# Editing a nanobody against a ribonuclease P protein

The target is the ribonuclease P protein component from Bacteroidota.

Target sequence: MGLSFPKKEKLKSKKLIDQLFVEGKSVSNYPIKLIYLKTELPFDVPVQAGFTVPKKNFKSAVKRNRIKRLMRESYRLNKALVFNNSKGSFAFLFLYLGKEMPDYSLVEKNLKAALHKFKKKIEDE

Starting nanobody: QVQLQESGGGLVQPGGSLRLSCAASGFNFEYEDMYWVRQAPEKGLEWVSTIHPLIDLTYYKESVKGRFTVSRDNAKNTLYLQMNSLKPEDAAQYYCATNLDPRNPENSGYRGQGTQVTVSS

Every verdict on binding here rests on a computed assessment of a predicted structure, not on a measurement.

Round 1 makes the edit R103K in the nanobody's CDR3 loop (numbering is sequential along each chain). The arginine lies against target E23 and L37, forms a salt bridge with E23 and hydrogen-bonds to the backbone of target K38. Predicted affinity is lower, so the starting design remains the parent sequence, the best so far and the base for the next edit. The variant cannot be placed reliably on the target. Lysine keeps the charge, which suggests that arginine's flat, hydrogen-bond-rich tip also matters.

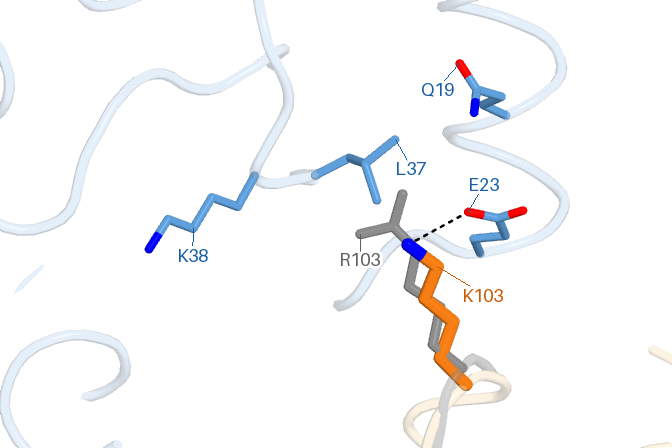
R103K near target Q19, E23, L37 and K38, with the old side chain gray, the new one orange and target residues blue. Here and below, any dashes link polar atoms that lie close in one sampled model; some don't hold up in repeat predictions, and the text doesn't count them.

Round 2 tries Y59H+R103H. Y59, in CDR2, rests on target F21 and V22, while R103 engages target E23, L37 and K38. The pair ranks worse, and its binding geometry is uncertain. Histidine is smaller than either residue and usually neutral, so it may cost both nonpolar contact and a salt bridge, though the two effects cannot be separated.

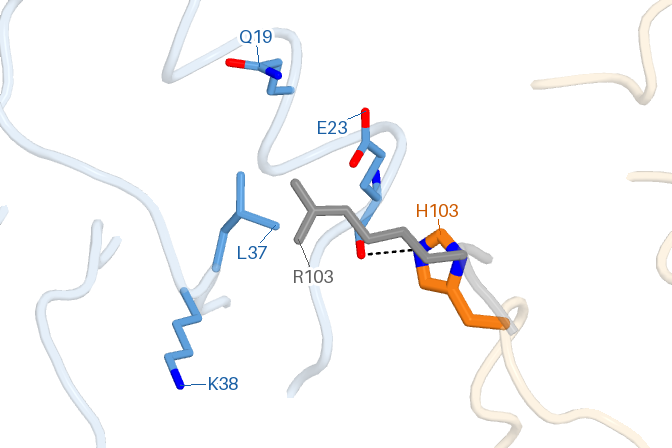
R103H with target Q19, E23, L37 and K38.

Round 3 combines I55F+D101Y. In CDR2, I55 sits among target F21, P54 and L95; in CDR3, D101 forms a salt bridge with target K25. This variant is expected to be a weaker binder. No dependable complex emerges, but crowding at position 55 and lost charge at 101 are both plausible causes.

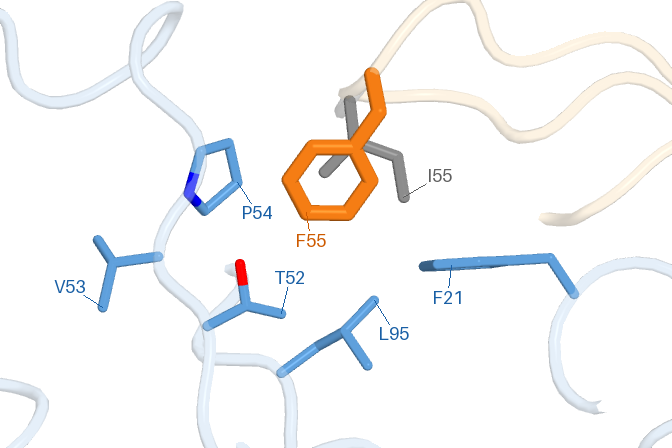
I55F with target F21, T52, V53, P54 and L95.

Round 4 makes L54F, changing a CDR2 leucine that touches target P54 and L97. The edit is predicted to be harmful. The prediction does not settle on a way to bind, so the reason is a guess: both side chains are hydrophobic, but a broad, rigid ring may not fit here.

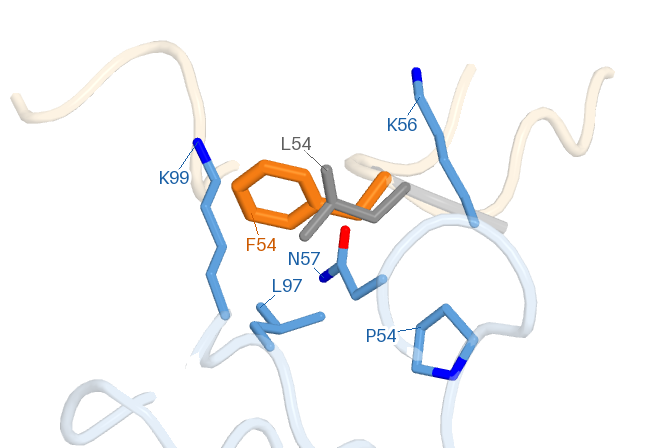
L54F with target P54, K56, N57, L97 and K99.

Round 5 introduces N99D at a CDR3 asparagine that has no consistent contact with the target. Predicted affinity is higher, and this variant becomes the parent sequence. D99 forms a salt bridge with K121, on a target helix. Aspartate is nearly the same shape as asparagine, so the gain probably comes from placing a negative charge within reach of that lysine without adding bulk.

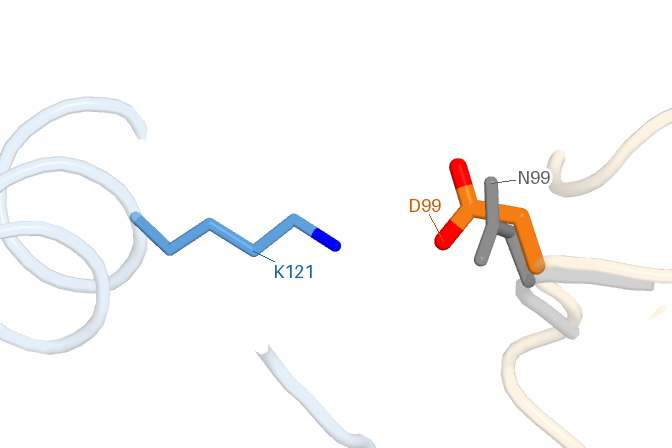
N99D with target K121.

Round 6 applies L54F to the parent sequence that now carries D99, again replacing the leucine beside target P54 and L97. It ranks worse, with no trustworthy placement on the target. The same result in two backgrounds strengthens the inference that the ring is a poor fit.

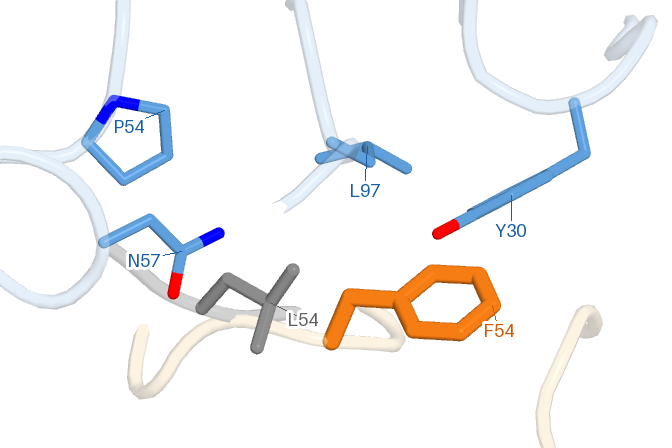
L54F with target Y30, P54, N57 and L97.

Round 7 tries L54G, removing the side chain that meets target P54 and L97. Predicted affinity is about the same, and the parent sequence keeps its leucine. Glycine only grazes target P54, K56 and L97, and nanobody W47 loses its contact with target V22. Either the leucine contributes little, or glycine's backbone freedom makes up for its absence.

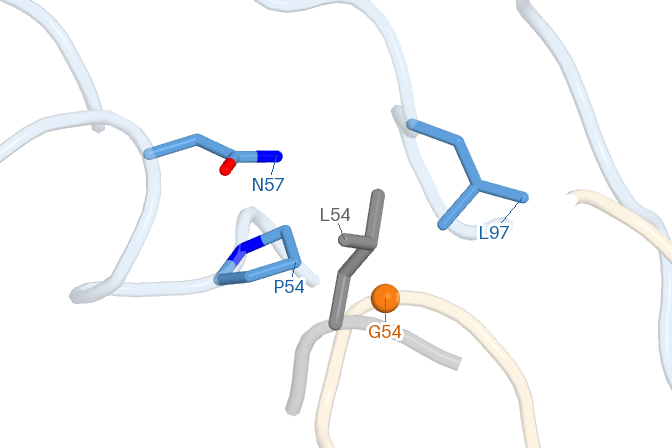
L54G with target P54, N57 and L97.

Round 8 pairs I55L+D101W, altering the isoleucine among target F21, P54 and L95 and the aspartate paired with target K25. A weaker binder is expected, and its contacts cannot be read with confidence. Leucine branches differently from isoleucine, and tryptophan replaces a small acid with a large neutral ring. As in round 3, either position could be responsible.

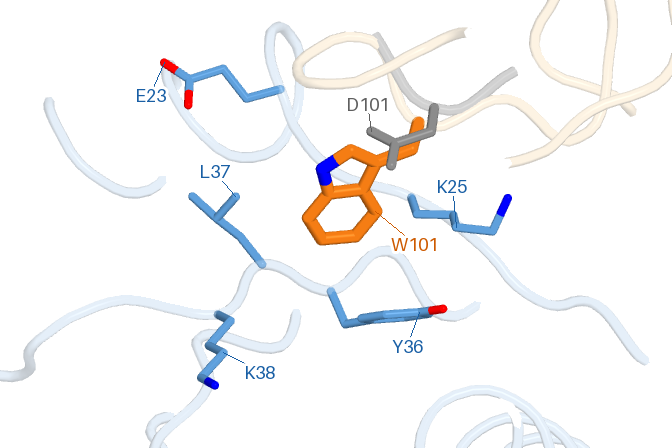
D101W with target E23, K25, Y36, L37 and K38.

Round 9 makes H52F in CDR2, where histidine leans on target F21 and hydrogen-bonds to its backbone. The edit is predicted to be harmless but brings no gain, so it is not kept. F52 still touches F21 without the hydrogen bond, while nanobody P53 loses contact with target K33 and L97. A ring against F21 may matter more than the bond itself.

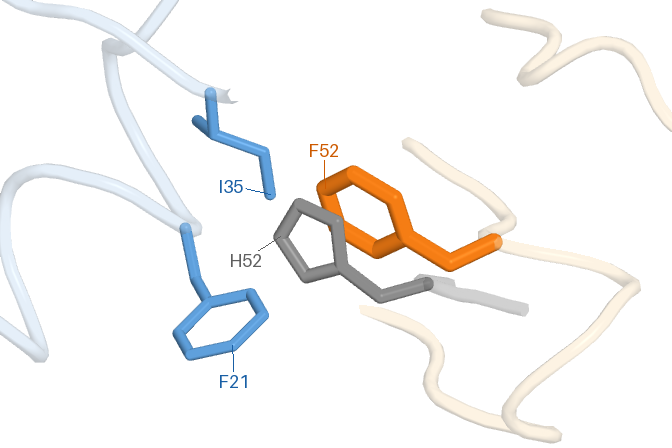
H52F with target F21 and I35.

Round 10 tests R103Q; in the current parent sequence, this arginine lies along target E23 and L37. Predicted affinity drops. Glutamine still meets E23 but no longer reaches L37, and nanobody P53 loses target L97. Together with the lysine and histidine variants, this suggests that the site favors arginine's combination of reach, shape and charge.

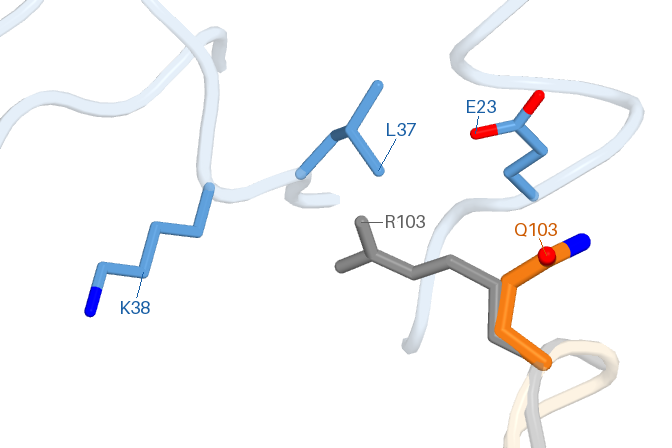
R103Q with target E23, L37 and K38.

Round 11 moves to CDR1 with Y31M, replacing a tyrosine that rests against Y30 in a target loop. The variant ranks far worse. Its position on the target is unresolved, but a flexible methionine probably cannot reproduce the broad contact between two aromatic rings.

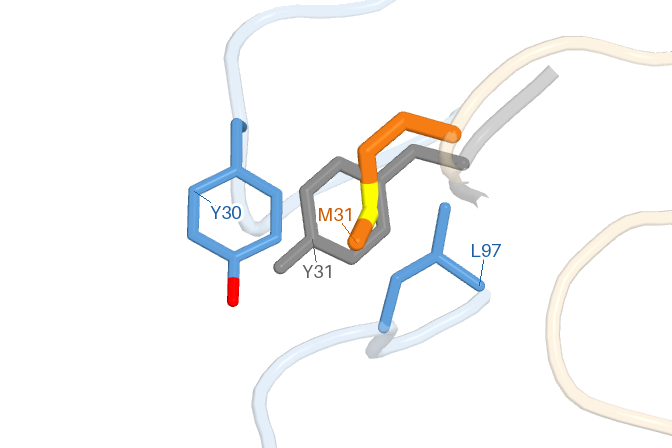
Y31M with target Y30 and L97.

Round 12 makes D56Y at a CDR2 aspartate that touches target K56 and forms a salt bridge with it. The change is predicted to be harmful, and no reliable bound arrangement is found. Tyrosine removes the charge that complements the lysine and adds bulk, either of which could explain the result.

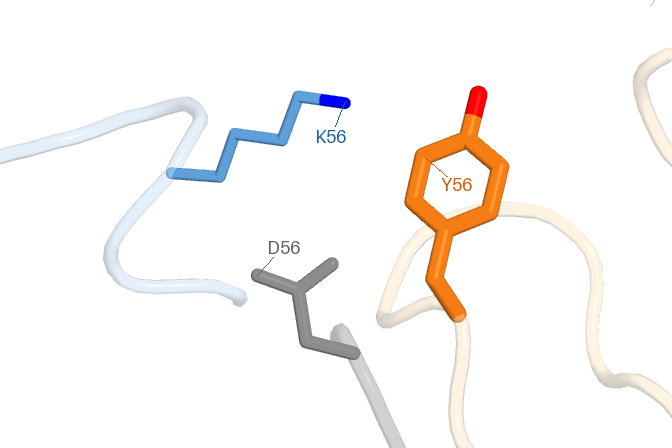
D56Y with target K56.

Round 13 introduces P53S in CDR2, where proline contacts target K33 and L97. Predicted affinity is much higher, and S53 joins D99 in the parent sequence. Serine hydrogen-bonds to K33, on a target strand. Elsewhere, nanobody L54 gains contact with target Y30, while nanobody W47 and D101 no longer rest against target V22 and K25, respectively. A small polar group likely suits the lysine better, and removing proline's ring may let the loop settle differently.

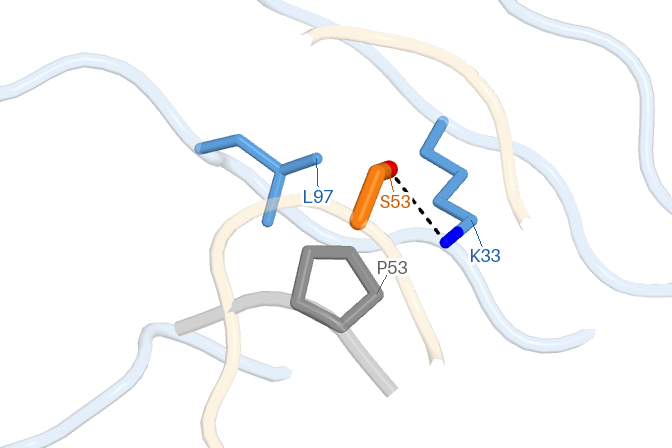
P53S with target K33 and L97.

Round 14 combines L54G+P102V. L54 now touches target Y30 and L97, and P102, in CDR3, sits against target E23. The pair is expected to give a much stronger binder, and both edits enter the parent sequence. The new residues make only faint contact, G54 with target L97 and V102 with target V22 and E23. However, nanobody S53 gains a backbone hydrogen bond to target K33, and nanobody I55 gains contact with target F21, so greater loop freedom may help neighboring residues seat. Neither edit can take the credit alone: L54G was neutral in round 7, but position 53 was then a proline.

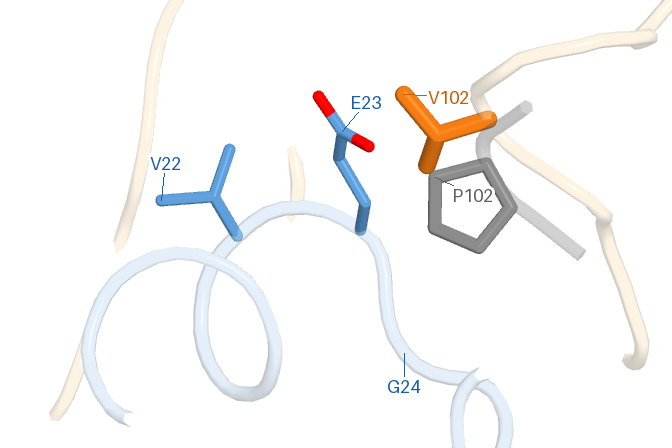
P102V with target V22, E23 and G24.

Round 15 tries Y31F+S53F. Y31 touches target Y30 and makes a backbone hydrogen bond to target S28, while S53 holds target K33 through side-chain and backbone hydrogen bonds. The variant ranks worse. F31 keeps the Y30 contact but loses the bond to S28. F53 retains the backbone bond and presses against target S28, K33 and L97, but has no hydroxyl to offer. The added nonpolar contact apparently does not repay the lost hydrogen bonds, although each edit's share is unknown.

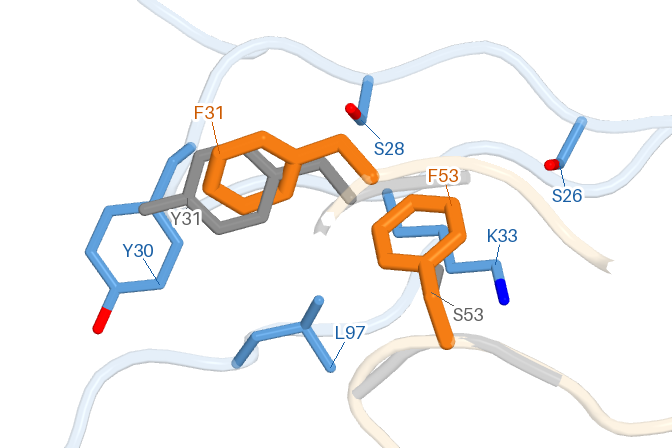
Y31F+S53F with target S26, S28, Y30, K33 and L97.

Round 16 makes G54E, at the glycine that just brushes target L97. Predicted affinity is lower, and the parent sequence stands. The glutamate hydrogen-bonds to target S28 and lies against L97. Nanobody Y31, I55 and D99 also gain contact with target S28, L97 and K121, respectively, but nanobody H52 and I55 both lose their packing against target F21. Accommodating the glutamate may draw CDR2 away from that ring, trading valuable contacts for less useful ones.

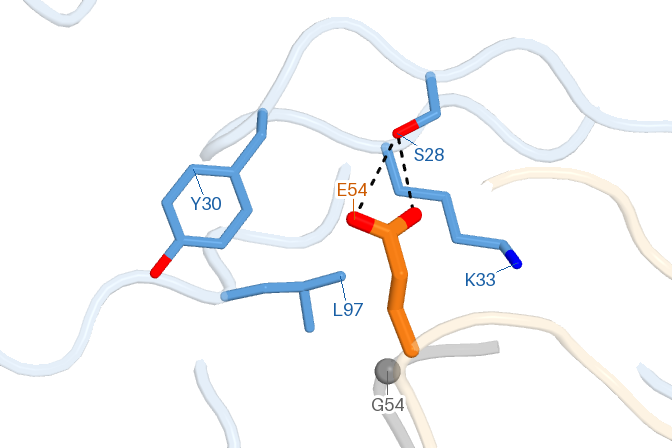
G54E with target S28, Y30, K33 and L97.

The best design overall comes from round 14 and carries P53S+L54G+N99D+P102V. It ranks far better than the starting nanobody, and its interface is predicted with confidence.

Final sequence: QVQLQESGGGLVQPGGSLRLSCAASGFNFEYEDMYWVRQAPEKGLEWVSTIHSGIDLTYYKESVKGRFTVSRDNAKNTLYLQMNSLKPEDAAQYYCATDLDVRNPENSGYRGQGTQVTVSS

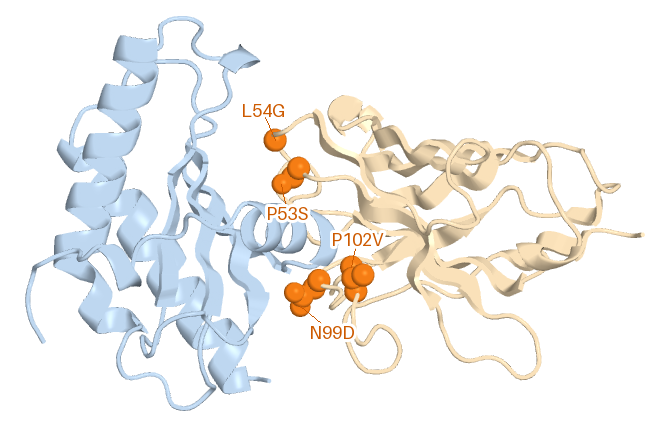
The whole final complex, with the target pale blue, the nanobody pale orange and the side chains that differ from the start as orange spheres.

Against this target, the predictions favor a binder that covers the hydrophobic patch around target F21. Nanobody H52, I55, L57 and Y59 all meet that ring, with I55 also reaching target L95 and Y59 reaching target V22. Aliphatic and aromatic side chains suit this cluster, and position 52 accepts histidine or phenylalanine. In CDR1, the predictions favor tyrosine at position 31, against target Y30.

Around these contacts, they favor polar side chains matched to the target's charges. Nanobody D99 pairs with target K25 and K121, nanobody D33 pairs with target K33 and hydrogen-bonds to target S26, and a small serine at 53 also bonds to K33. Arginine is the best residue tried at 103, where it spans target E23, L37 and the backbone of K38. Glycine at 54 and valine at 102 are favored together, alongside S53, despite making little contact themselves.

The predictions argue against phenylalanine or glutamate at nanobody position 54, methionine at 31, tyrosine in place of D56, and changing I55 while putting an aromatic ring at 101. They also suggest avoiding new contacts that come at the expense of packing against target F21.